# Substitutions in an antibody Fv against 5-hydroxyisourate hydrolase

The target was 5-hydroxyisourate hydrolase from Orchesella cincta.

Target (residues unprefixed): MASNPLTSHVLDTATGKPAVGIPVTLSKFENDVWRQISRKWAFQDTANRLRWTGWKSDIIEEFTPSKYKLTFETLAYYEGRGEKTFYPYIDVIFEIERSEEHYHVPILLSAYGYSTYRGS

Starting Fv (heavy chain H:, light chain L:, each numbered sequentially): VH: QVQLVQSGAEVKKPGASVKVSCKASGYIYSGAYIHWVRQAPGQGLEWIGEFLKSRGIPNYNEKFKSKATMTVDTSTNTAYMELSSLRSEDTAVYYCASSNYGPGGGLRDYWGQGTLVTVSS VL: DIQMTQSPSSLSASVGDRVTITCSASSSVDDLYWYQQKPGKAPKLLIYDASTLQSGVPSRFSGSGSGTDYTFTISSLQPEDIATYYCQQTKIPPNTFGQGTKVEIK

Predicted starting complex, target first:
Amino acid sequence: MASNPLTSHVLDTATGKPAVGIPVTLSKFENDVWRQISRKWAFQDTANRLRWTGWKSDIIEEFTPSKYKLTFETLAYYEGRGEKTFYPYIDVIFEIERSEEHYHVPILLSAYGYSTYRGS
Amino acid sequence: QVQLVQSGAEVKKPGASVKVSCKASGYIYSGAYIHWVRQAPGQGLEWIGEFLKSRGIPNYNEKFKSKATMTVDTSTNTAYMELSSLRSEDTAVYYCASSNYGPGGGLRDYWGQGTLVTVSS
Amino acid sequence: DIQMTQSPSSLSASVGDRVTITCSASSSVDDLYWYQQKPGKAPKLLIYDASTLQSGVPSRFSGSGSGTDYTFTISSLQPEDIATYYCQQTKIPPNTFGQGTKVEIK
């Protein structure tokens, strides 16, 4: 029953659908380096519903106040569609102060633009 | 549709090196990971490393870090793995593999046919 | 490194039997793959994301589990299911395989 402390989602704003097949790497800043603590892929479930990427069991021992980075390997998504993109990848760097809170860090994605925000 | 075709079997002496190729038919997605896996005779699968094509970033199993070098030639759509300082325990079938999601979802998983490398004195 | 331990290492069963293979991770993983490898062939992906059946894979194959403990099931063993089965995690490199489970027909 424990909630996911960190979630993300990639929405393709040109189609209004989830951007399937984007590898997402979560890294924690420790000892002056980024250390990978998890990797997942964005994909639809078998019911063709939106799939949120959640980190709980991956990071339950790791999620302390620190700097974190989500790396979205967006080029694969566009090349799989025969399209070009301005972005070889997208890094979203954020700092967690209160690790007991829930954080949602989504990407609204297009080939030549993106936005992100902190949800909860 | 990706097919992965690997180079043929090799016989090498200890101390030599070998370069195994893995050519994809059609376009390999730049963001796809290319994986290398080996299997010694009668043994299980052993992950050597992965290469993120789009950024040219290799990630090696520490066991193989000084043994294997992974590269990709984008002009020929071919991945390579070079093994140096070969020893008899490097005798194995070496596989390349690629996985990525297709436009409609679902994971596409492709494996080469394997390349037998035999190291004998 | 995350260690992946399969059990049993081998088994022998009759056609029609239910076969269960387990895979334990030394630390929590969420993205688990199951492969089938027949002699002389490359591995074939059967299940990804612990429970999602790959397209074209018969429905007698299934997977379940979360965290550190995962299960692969063949509901009714068929002669063509003779193979070695491997689990793999891809959360943190090295993307470790289990040691394999050899399945044979009595």
């Amino acid at each position: 029953m424990a909630s996911n402390p960190l979630t993300s989602h990639v929405l393709d704003t040109a189609t209004g659908k989830p951007a399937v097949g984007i590898p997402v790497t979560l890294s924690k800043f420790e000892n002056d380096v980024w250390r990978q603590i998890s990797r997942k892929w964005a994909f639809q479930d078998t019911a063709n519903r939106l799939r949120w990427t959640g980190w709980k069991s991956d990071i339950i021992e790791e999620f302390t106040p620190s700097k974190y980075k989500l790396t979205f390997e967006t080029l694969a998504y566009y090349e799989g569609r025969g399209e070009k993109t301005f972005y070889p990848y997208i890094d979203v760097i954020f700092e967690i102060e209160r690790s007991e809170e829930h954080y949602h860090v989504p990407i609204l994605l297009s080939a030549y633009g993106y936005s992100t925000y902190r949800g909860s | 549709q990706v097919q992965l075709v690997q180079s043929g079997a090799e016989v090498k002496k200890p101390g030599a090196s070998v370069k195994v190729s893995c050519k994809a038919s059609g376009y390999i997605y730049s963001g796809a990971y290319i994986h290398w896996v080996r299997q010694a005779p009668g043994q299980g699968l052993e992950w050597i490393g992965e290469f993120l094509k789009s950024r040219g970033i290799p990630n090696y199993n520490e066991k193989f870090k000084s043994k294997a070098t992974m590269t990709v030639d984008t002009s020929t759509n071919t991945a390579y793995m070079e093994l140096s300082s070969l020893r008899s325990e490097d005798t194995a079938v070496y596989y390349c593999a690629s996985s990525n999601y297709g436009p409609g979802g679902g994971l596409r998983d492709y494996w080469g046919q394997g390349t037998l490398v035999t190291v004998s004195s | 490194d995350i260690q992946m331990t399969q059990s049993p290492s081998s088994l022998s069963a009759s056609v029609g039997d239910r076969v269960t293979i387990t895979c334990s991770a030394s630390s929590s993983v969420d993205d688990l793959y199951w492969y089938q490898q027949k002699p002389g062939k490359a591995p074939k992906l059967l299940i990804y994301d612990a429970s999602t059946l790959q397209s074209g894979v018969p429905s007698r194959f299934s997977g379940s589990g979360s965290g550190t403990d995962y299960t692969f099931t063949i509901s009714s063993l068929q002669p063509e299911d003779i193979a070695t089965y491997y689990c793999q995690q891809t959360k943190i490199p090295p993307n470790t395989f289990g040691q394999g489970t050899k399945v044979e027909i009595k």

Nothing was measured in a laboratory: every structure was predicted, and every effect was judged from the computed interface.

## H:p.Ser99Glu

Our first trial, in CDR-H3, was expected to help. H:Ser99 had made no lasting contact, whereas the longer glutamate lay against the target's Trp41, so extra reach probably mattered. This design became the current lead.

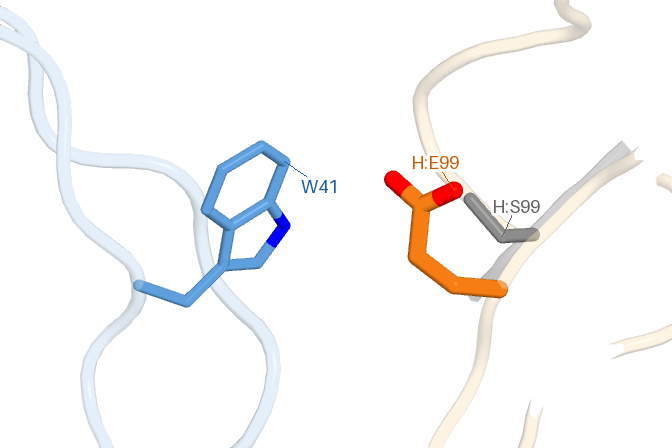
H:p.Ser99Glu beside Trp41, with the old side chain gray, the new one orange and the target blue. Dashes in these pictures mark polar contacts in a single prediction; the text goes by what most predictions agree on, which may be fewer bonds.

## H:p.Tyr101Asp

Further along CDR-H3, this substitution was expected to make little difference. The tyrosine had covered Val20, Gly21, Trp41 and Phe43, and aspartate kept only Val20. Surprisingly, the ring seemed dispensable, although new light-chain contacts with Ile59 may have compensated. We kept the current lead.

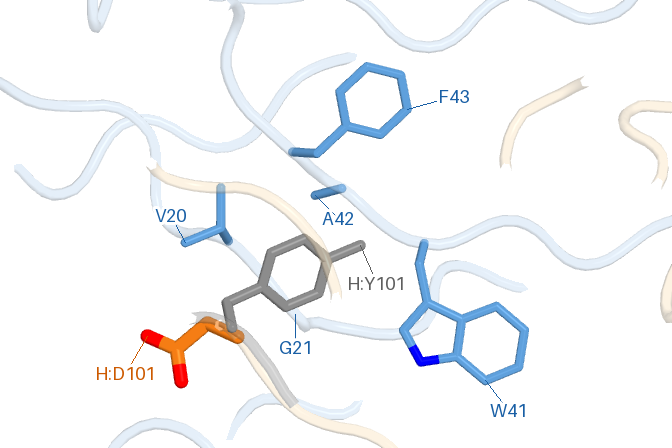
H:p.Tyr101Asp with Val20, Gly21, Trp41 and Phe43.

## L:p.Tyr33Leu/L:p.Tyr48Ile

No real change was expected from this pair, and it was set aside. In CDR-L1, leucine lost the tyrosine's faint contact with Trp41. At framework position L:48, isoleucine met Phe43 as tyrosine had, suggesting that an aliphatic group could serve there.

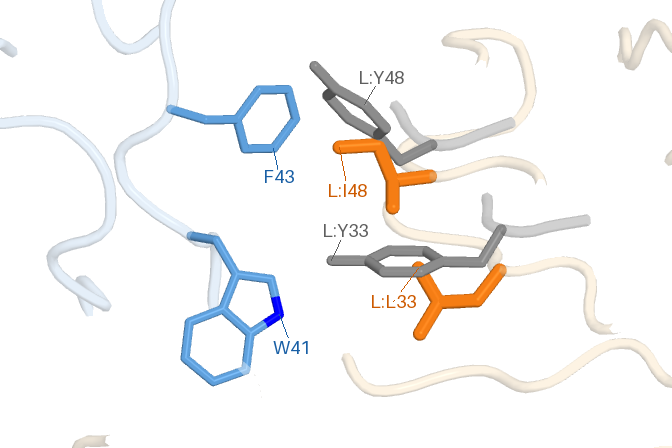
L:p.Tyr33Leu/L:p.Tyr48Ile near Trp41 and Phe43.

## L:p.Pro93Leu

This CDR-L3 substitution was expected to hurt, and we dropped it. Like proline, leucine only grazed Gln36, while H:Ala32 lost Pro23 and L:Asp30 no longer nestled against Lys40. Perhaps the loop gave up proline's rigidity and got nothing in return.

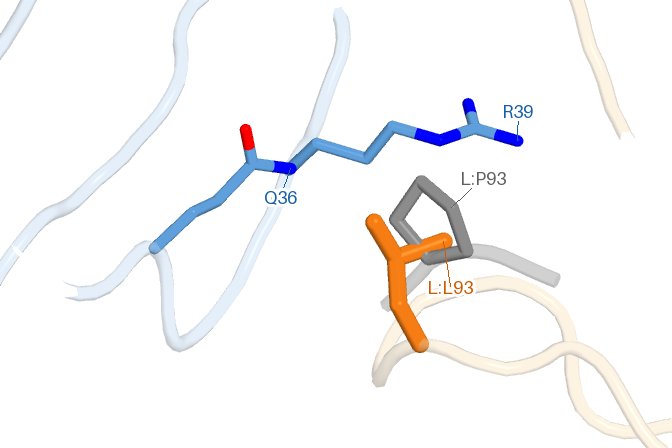
L:p.Pro93Leu near Gln36 and Arg39.

## H:p.Ser30Asp

An acid here in CDR-H1 was also expected to hurt. Serine had brushed Ala76, Glu79 and Gly80 of a target helix. Aspartate gained a backbone hydrogen bond with Glu79, but brought negative charges together, and repulsion plausibly outweighed the bond. Serine stayed.

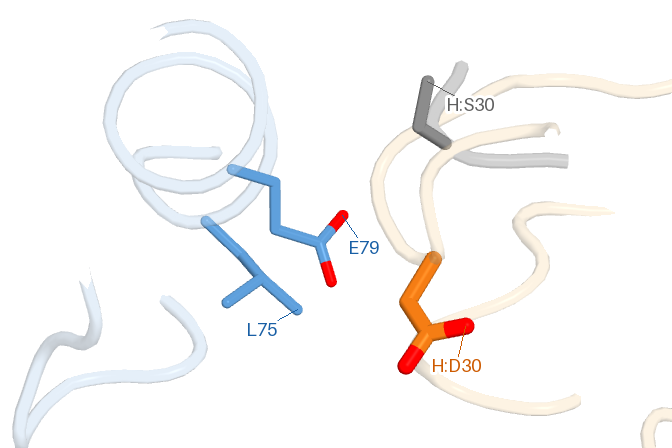
H:p.Ser30Asp near Leu75 and Glu79, with the old binder overlaid on the new pose.

## L:p.Pro93Ala

Back in CDR-L3, alanine was expected to hurt and was discarded. It lost even proline's marginal contact with Gln36. The binder shifted, gaining a hydrogen bond from H:Ser30 to Glu79 but losing L:Lys91's backbone bond with Gln36. Again, proline's constraint had apparently gone uncompensated.

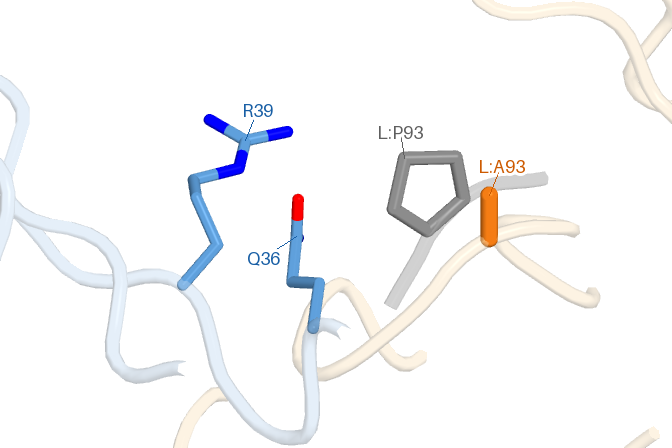
L:p.Pro93Ala near Gln36 and Arg39.

## L:p.Asp30Lys

Reversing this CDR-L1 charge was expected to hurt badly. The aspartate had formed a salt bridge with Lys40, despite lying near Asp58. Lysine merely skimmed Lys40 and Ser57. The likely cost was trading an attractive pair for like charges, and we retained the aspartate.

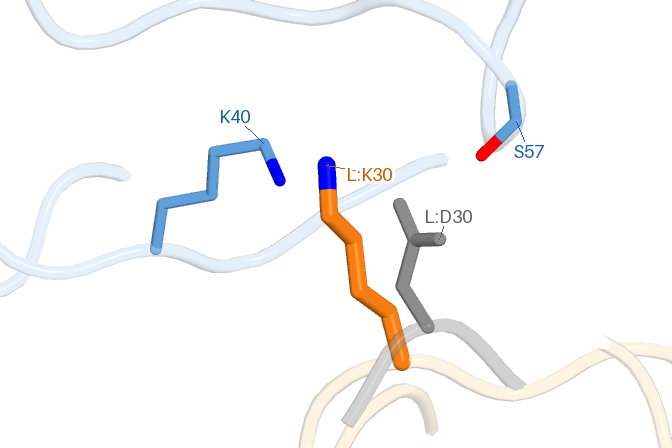
L:p.Asp30Lys with Lys40 and Ser57, the old binder overlaid on the new pose.

## L:p.Pro93Phe

Phenylalanine at this CDR-L3 position was expected to help. Where proline had hardly reached Gln36, it lay along the target strand from Gln36 to Arg39 and made a backbone-to-backbone hydrogen bond with Ile37. The broad ring probably supplied the contact that leucine and alanine had not.

The binder also moved: H:Glu99 gained a salt bridge with Arg39, H:Ser30 bonded to Glu79 and H:Asn59 met Gln36, while H:Tyr33 lost its hydrogen bond to Arg39. This design became the current lead.

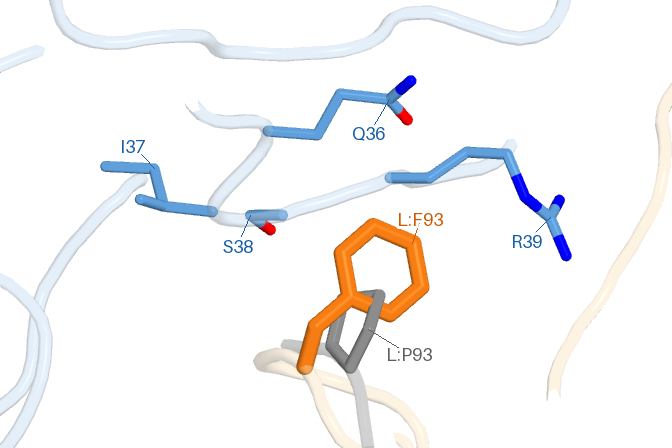
L:p.Pro93Phe along Gln36, Ile37, Ser38 and Arg39, with the old binder overlaid on the new pose.

## H:p.Glu99Pro

This CDR-H3 trial was expected to hurt. Proline still rested against Trp41, but lost glutamate's hydrogen bond to it and the salt bridge with Arg39, even as H:Tyr33 regained its Arg39 bond. Touching the tryptophan was apparently only part of glutamate's value, and glutamate stayed.

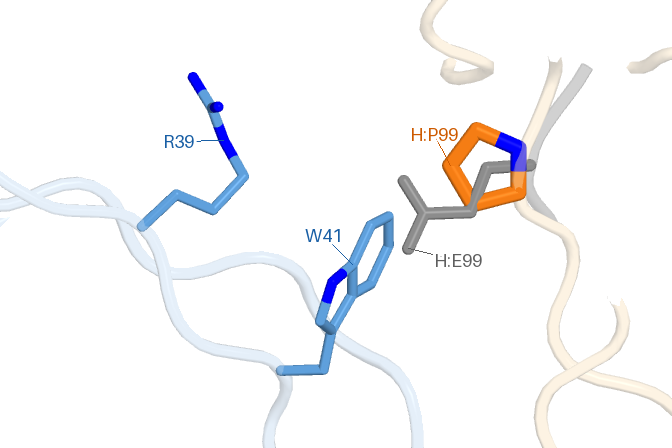
H:p.Glu99Pro with Arg39 and Trp41.

## H:p.Leu107Phe

A larger side chain at this CDR-H3 site was expected to be neutral. Leucine had sat against Trp41, whereas phenylalanine only grazed it, so added bulk brought no closer fit. The current lead stood.

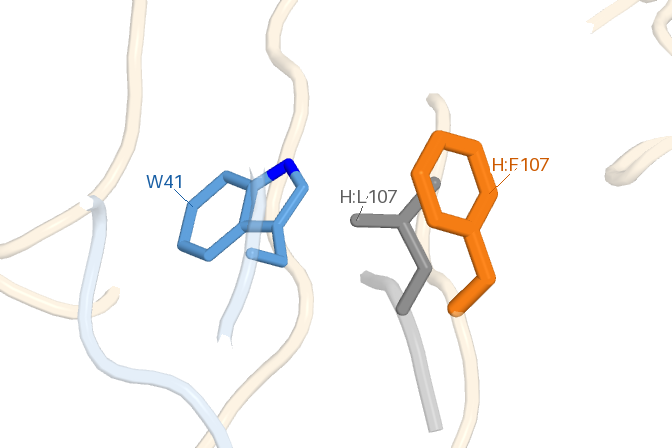
H:p.Leu107Phe beside Trp41.

## H:p.Ser30Thr/H:p.Tyr101Phe

Together, these conservative substitutions were expected to change little, and we did not adopt them. In CDR-H1, uncharged threonine preserved serine's hydrogen bond to Glu79 and leaned against that residue. In CDR-H3, phenylalanine kept Val20, Gly21 and Trp41 and added Phe43, so the tyrosine hydroxyl seemed unnecessary.

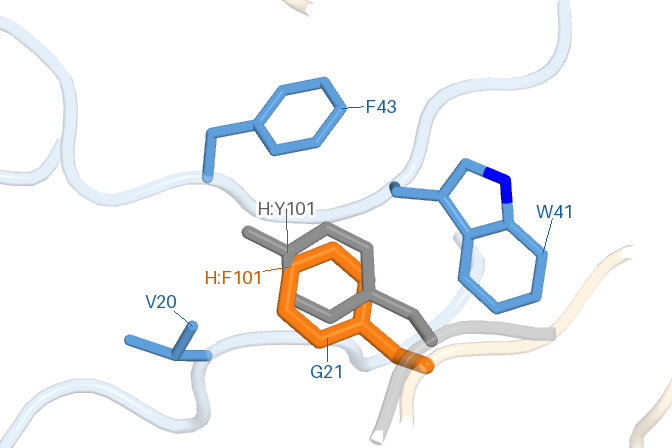
H:p.Tyr101Phe with Val20, Gly21, Trp41 and Phe43.

## H:p.Leu107Phe/L:p.Ala50Val

This combination was expected neither to help nor to hurt. The CDR-H3 phenylalanine again loosened contact with Trp41. In CDR-L2, neither alanine nor valine engaged the target consistently, so the extra methyl groups probably had nothing to cover. Neither substitution was kept.

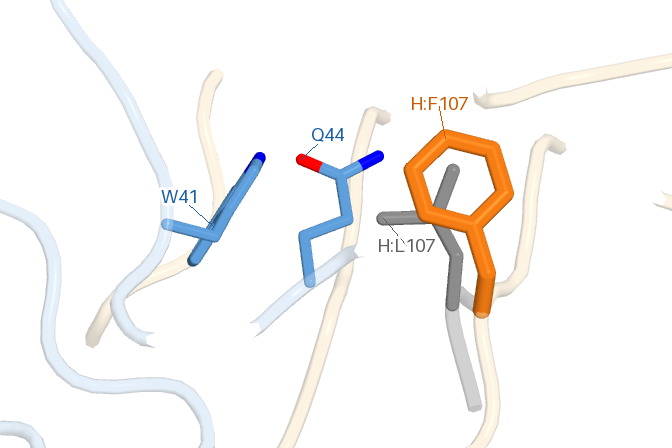
H:p.Leu107Phe near Trp41 and Gln44.

## H:p.Leu107Ile/L:p.Ser27Asn

Here too the expected effect was negligible, leaving the current lead in place. Isoleucine in CDR-H3 held Trp41 and also reached Phe43, while asparagine in CDR-L1 lost serine's fleeting contact with Ser57. Both positions seemed tolerant, although opposing effects could have cancelled.

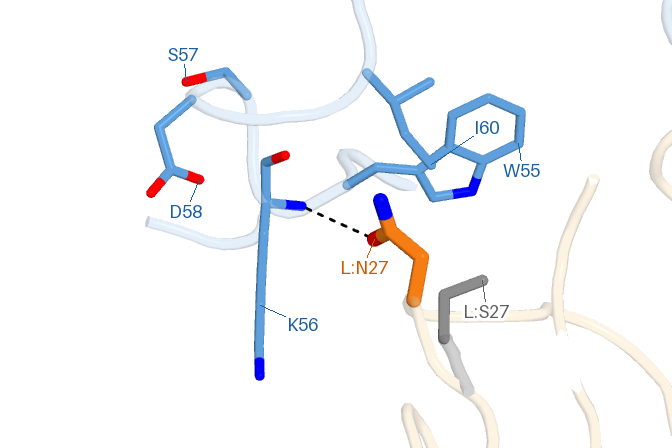
L:p.Ser27Asn near Lys56, Ser57 and Asp58.

## H:p.Tyr101Phe/L:p.Lys91Asp

This pair was expected to help, and it became the current lead. In CDR-L3, aspartate kept the backbone hydrogen bond with Ser38 and exchanged lysine's bond to the Thr53 backbone for a salt bridge with Lys40. The CDR-H3 phenylalanine held Gly21 and Trp41, trading Val20 for Phe43. Elsewhere, L:Tyr33 and L:Tyr48 closed on Phe43, and H:Tyr27 bonded to Glu79.

A further acid beside Lys40 offered an appealing explanation, especially as H:Phe101 had appeared in a neutral pair. But L:Asp91 was never tried alone, so the credit belonged to the combination.

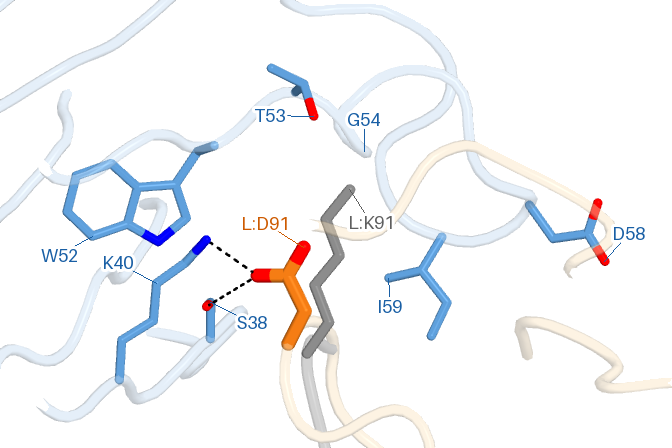
L:p.Lys91Asp with Ser38, Lys40, Thr53 and Asp58.

## L:p.Tyr33Arg

Arginine in CDR-L1 was expected to leave things much as they were. Tyrosine had lain against Phe43, whereas arginine only brushed it and Trp41. Other residues also covered Phe43, which may have cushioned the loss. We kept the tyrosine.

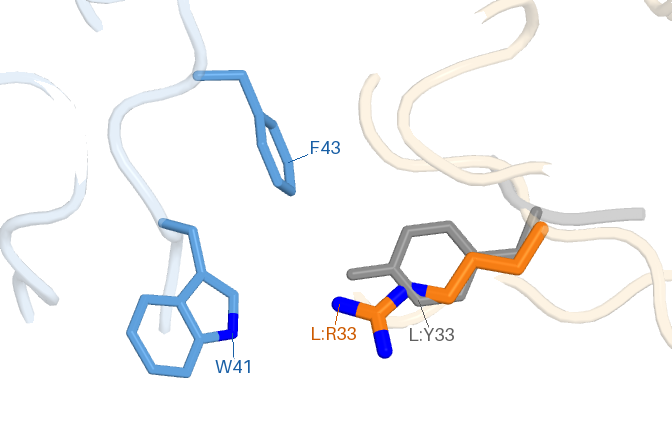
L:p.Tyr33Arg near Trp41 and Phe43.

## H:p.Ile57Trp

No clear effect was expected from this CDR-H2 substitution, and it was not carried forward. Isoleucine had scarcely reached Gln36. The large indole spread over Thr25, Gln36 and Thr71, and H:Pro58 gained a backbone hydrogen bond with Gln36. The contacts did not explain the lack of benefit.

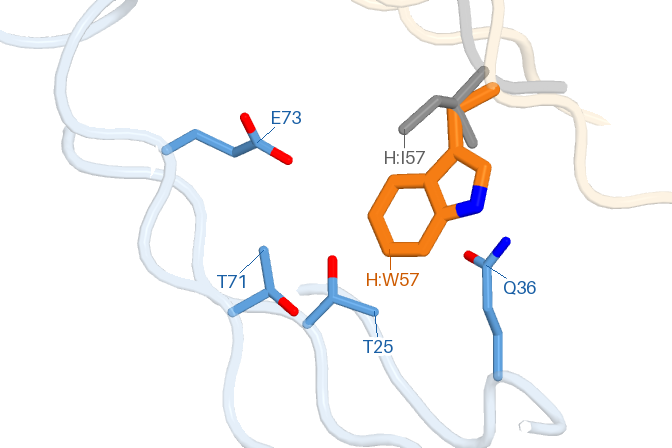
H:p.Ile57Trp with Thr25, Gln36 and Thr71.

## The final design

The best design carried H:p.Ser99Glu/H:p.Tyr101Phe/L:p.Lys91Asp/L:p.Pro93Phe. Together these were expected to help greatly relative to the start, and the interface was predicted with confidence.

Final Fv: VH: QVQLVQSGAEVKKPGASVKVSCKASGYIYSGAYIHWVRQAPGQGLEWIGEFLKSRGIPNYNEKFKSKATMTVDTSTNTAYMELSSLRSEDTAVYYCASENFGPGGGLRDYWGQGTLVTVSS VL: DIQMTQSPSSLSASVGDRVTITCSASSSVDDLYWYQQKPGKAPKLLIYDASTLQSGVPSRFSGSGSGTDYTFTISSLQPEDIATYYCQQTDIFPNTFGQGTKVEIK

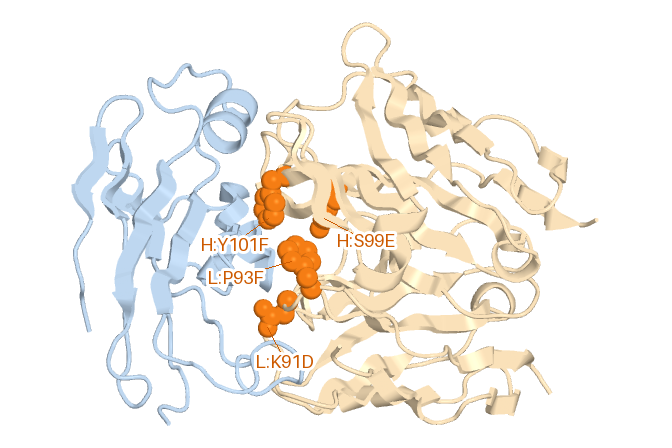
The final complex, with the target pale blue, the binder pale orange and the substituted side chains as orange spheres.

## What the predictions favored

Above all, the predictions favored acids facing the target's Arg39 and Lys40. H:Glu99 joined H:Glu50 at Arg39 while also bonding to Trp41, and L:Asp91 joined L:Asp30 at Lys40. They also favored an aromatic ring at L:93, lying along the Gln36–Arg39 strand. H:Arg55 paired with Glu73 in both the starting and final designs, but was never varied.

Around Trp41 and Phe43, the final design used rings and aliphatic groups at H:101, H:107, L:33 and L:48, though each position tolerated alternatives. Beside Glu79, a small, uncharged hydroxyl side chain suited H:30.

The substitutions to avoid were lysine at L:30, aspartate at H:30, proline at H:99, and leucine or alanine at L:93. Extra bulk at H:57 or H:107 brought no predicted gain.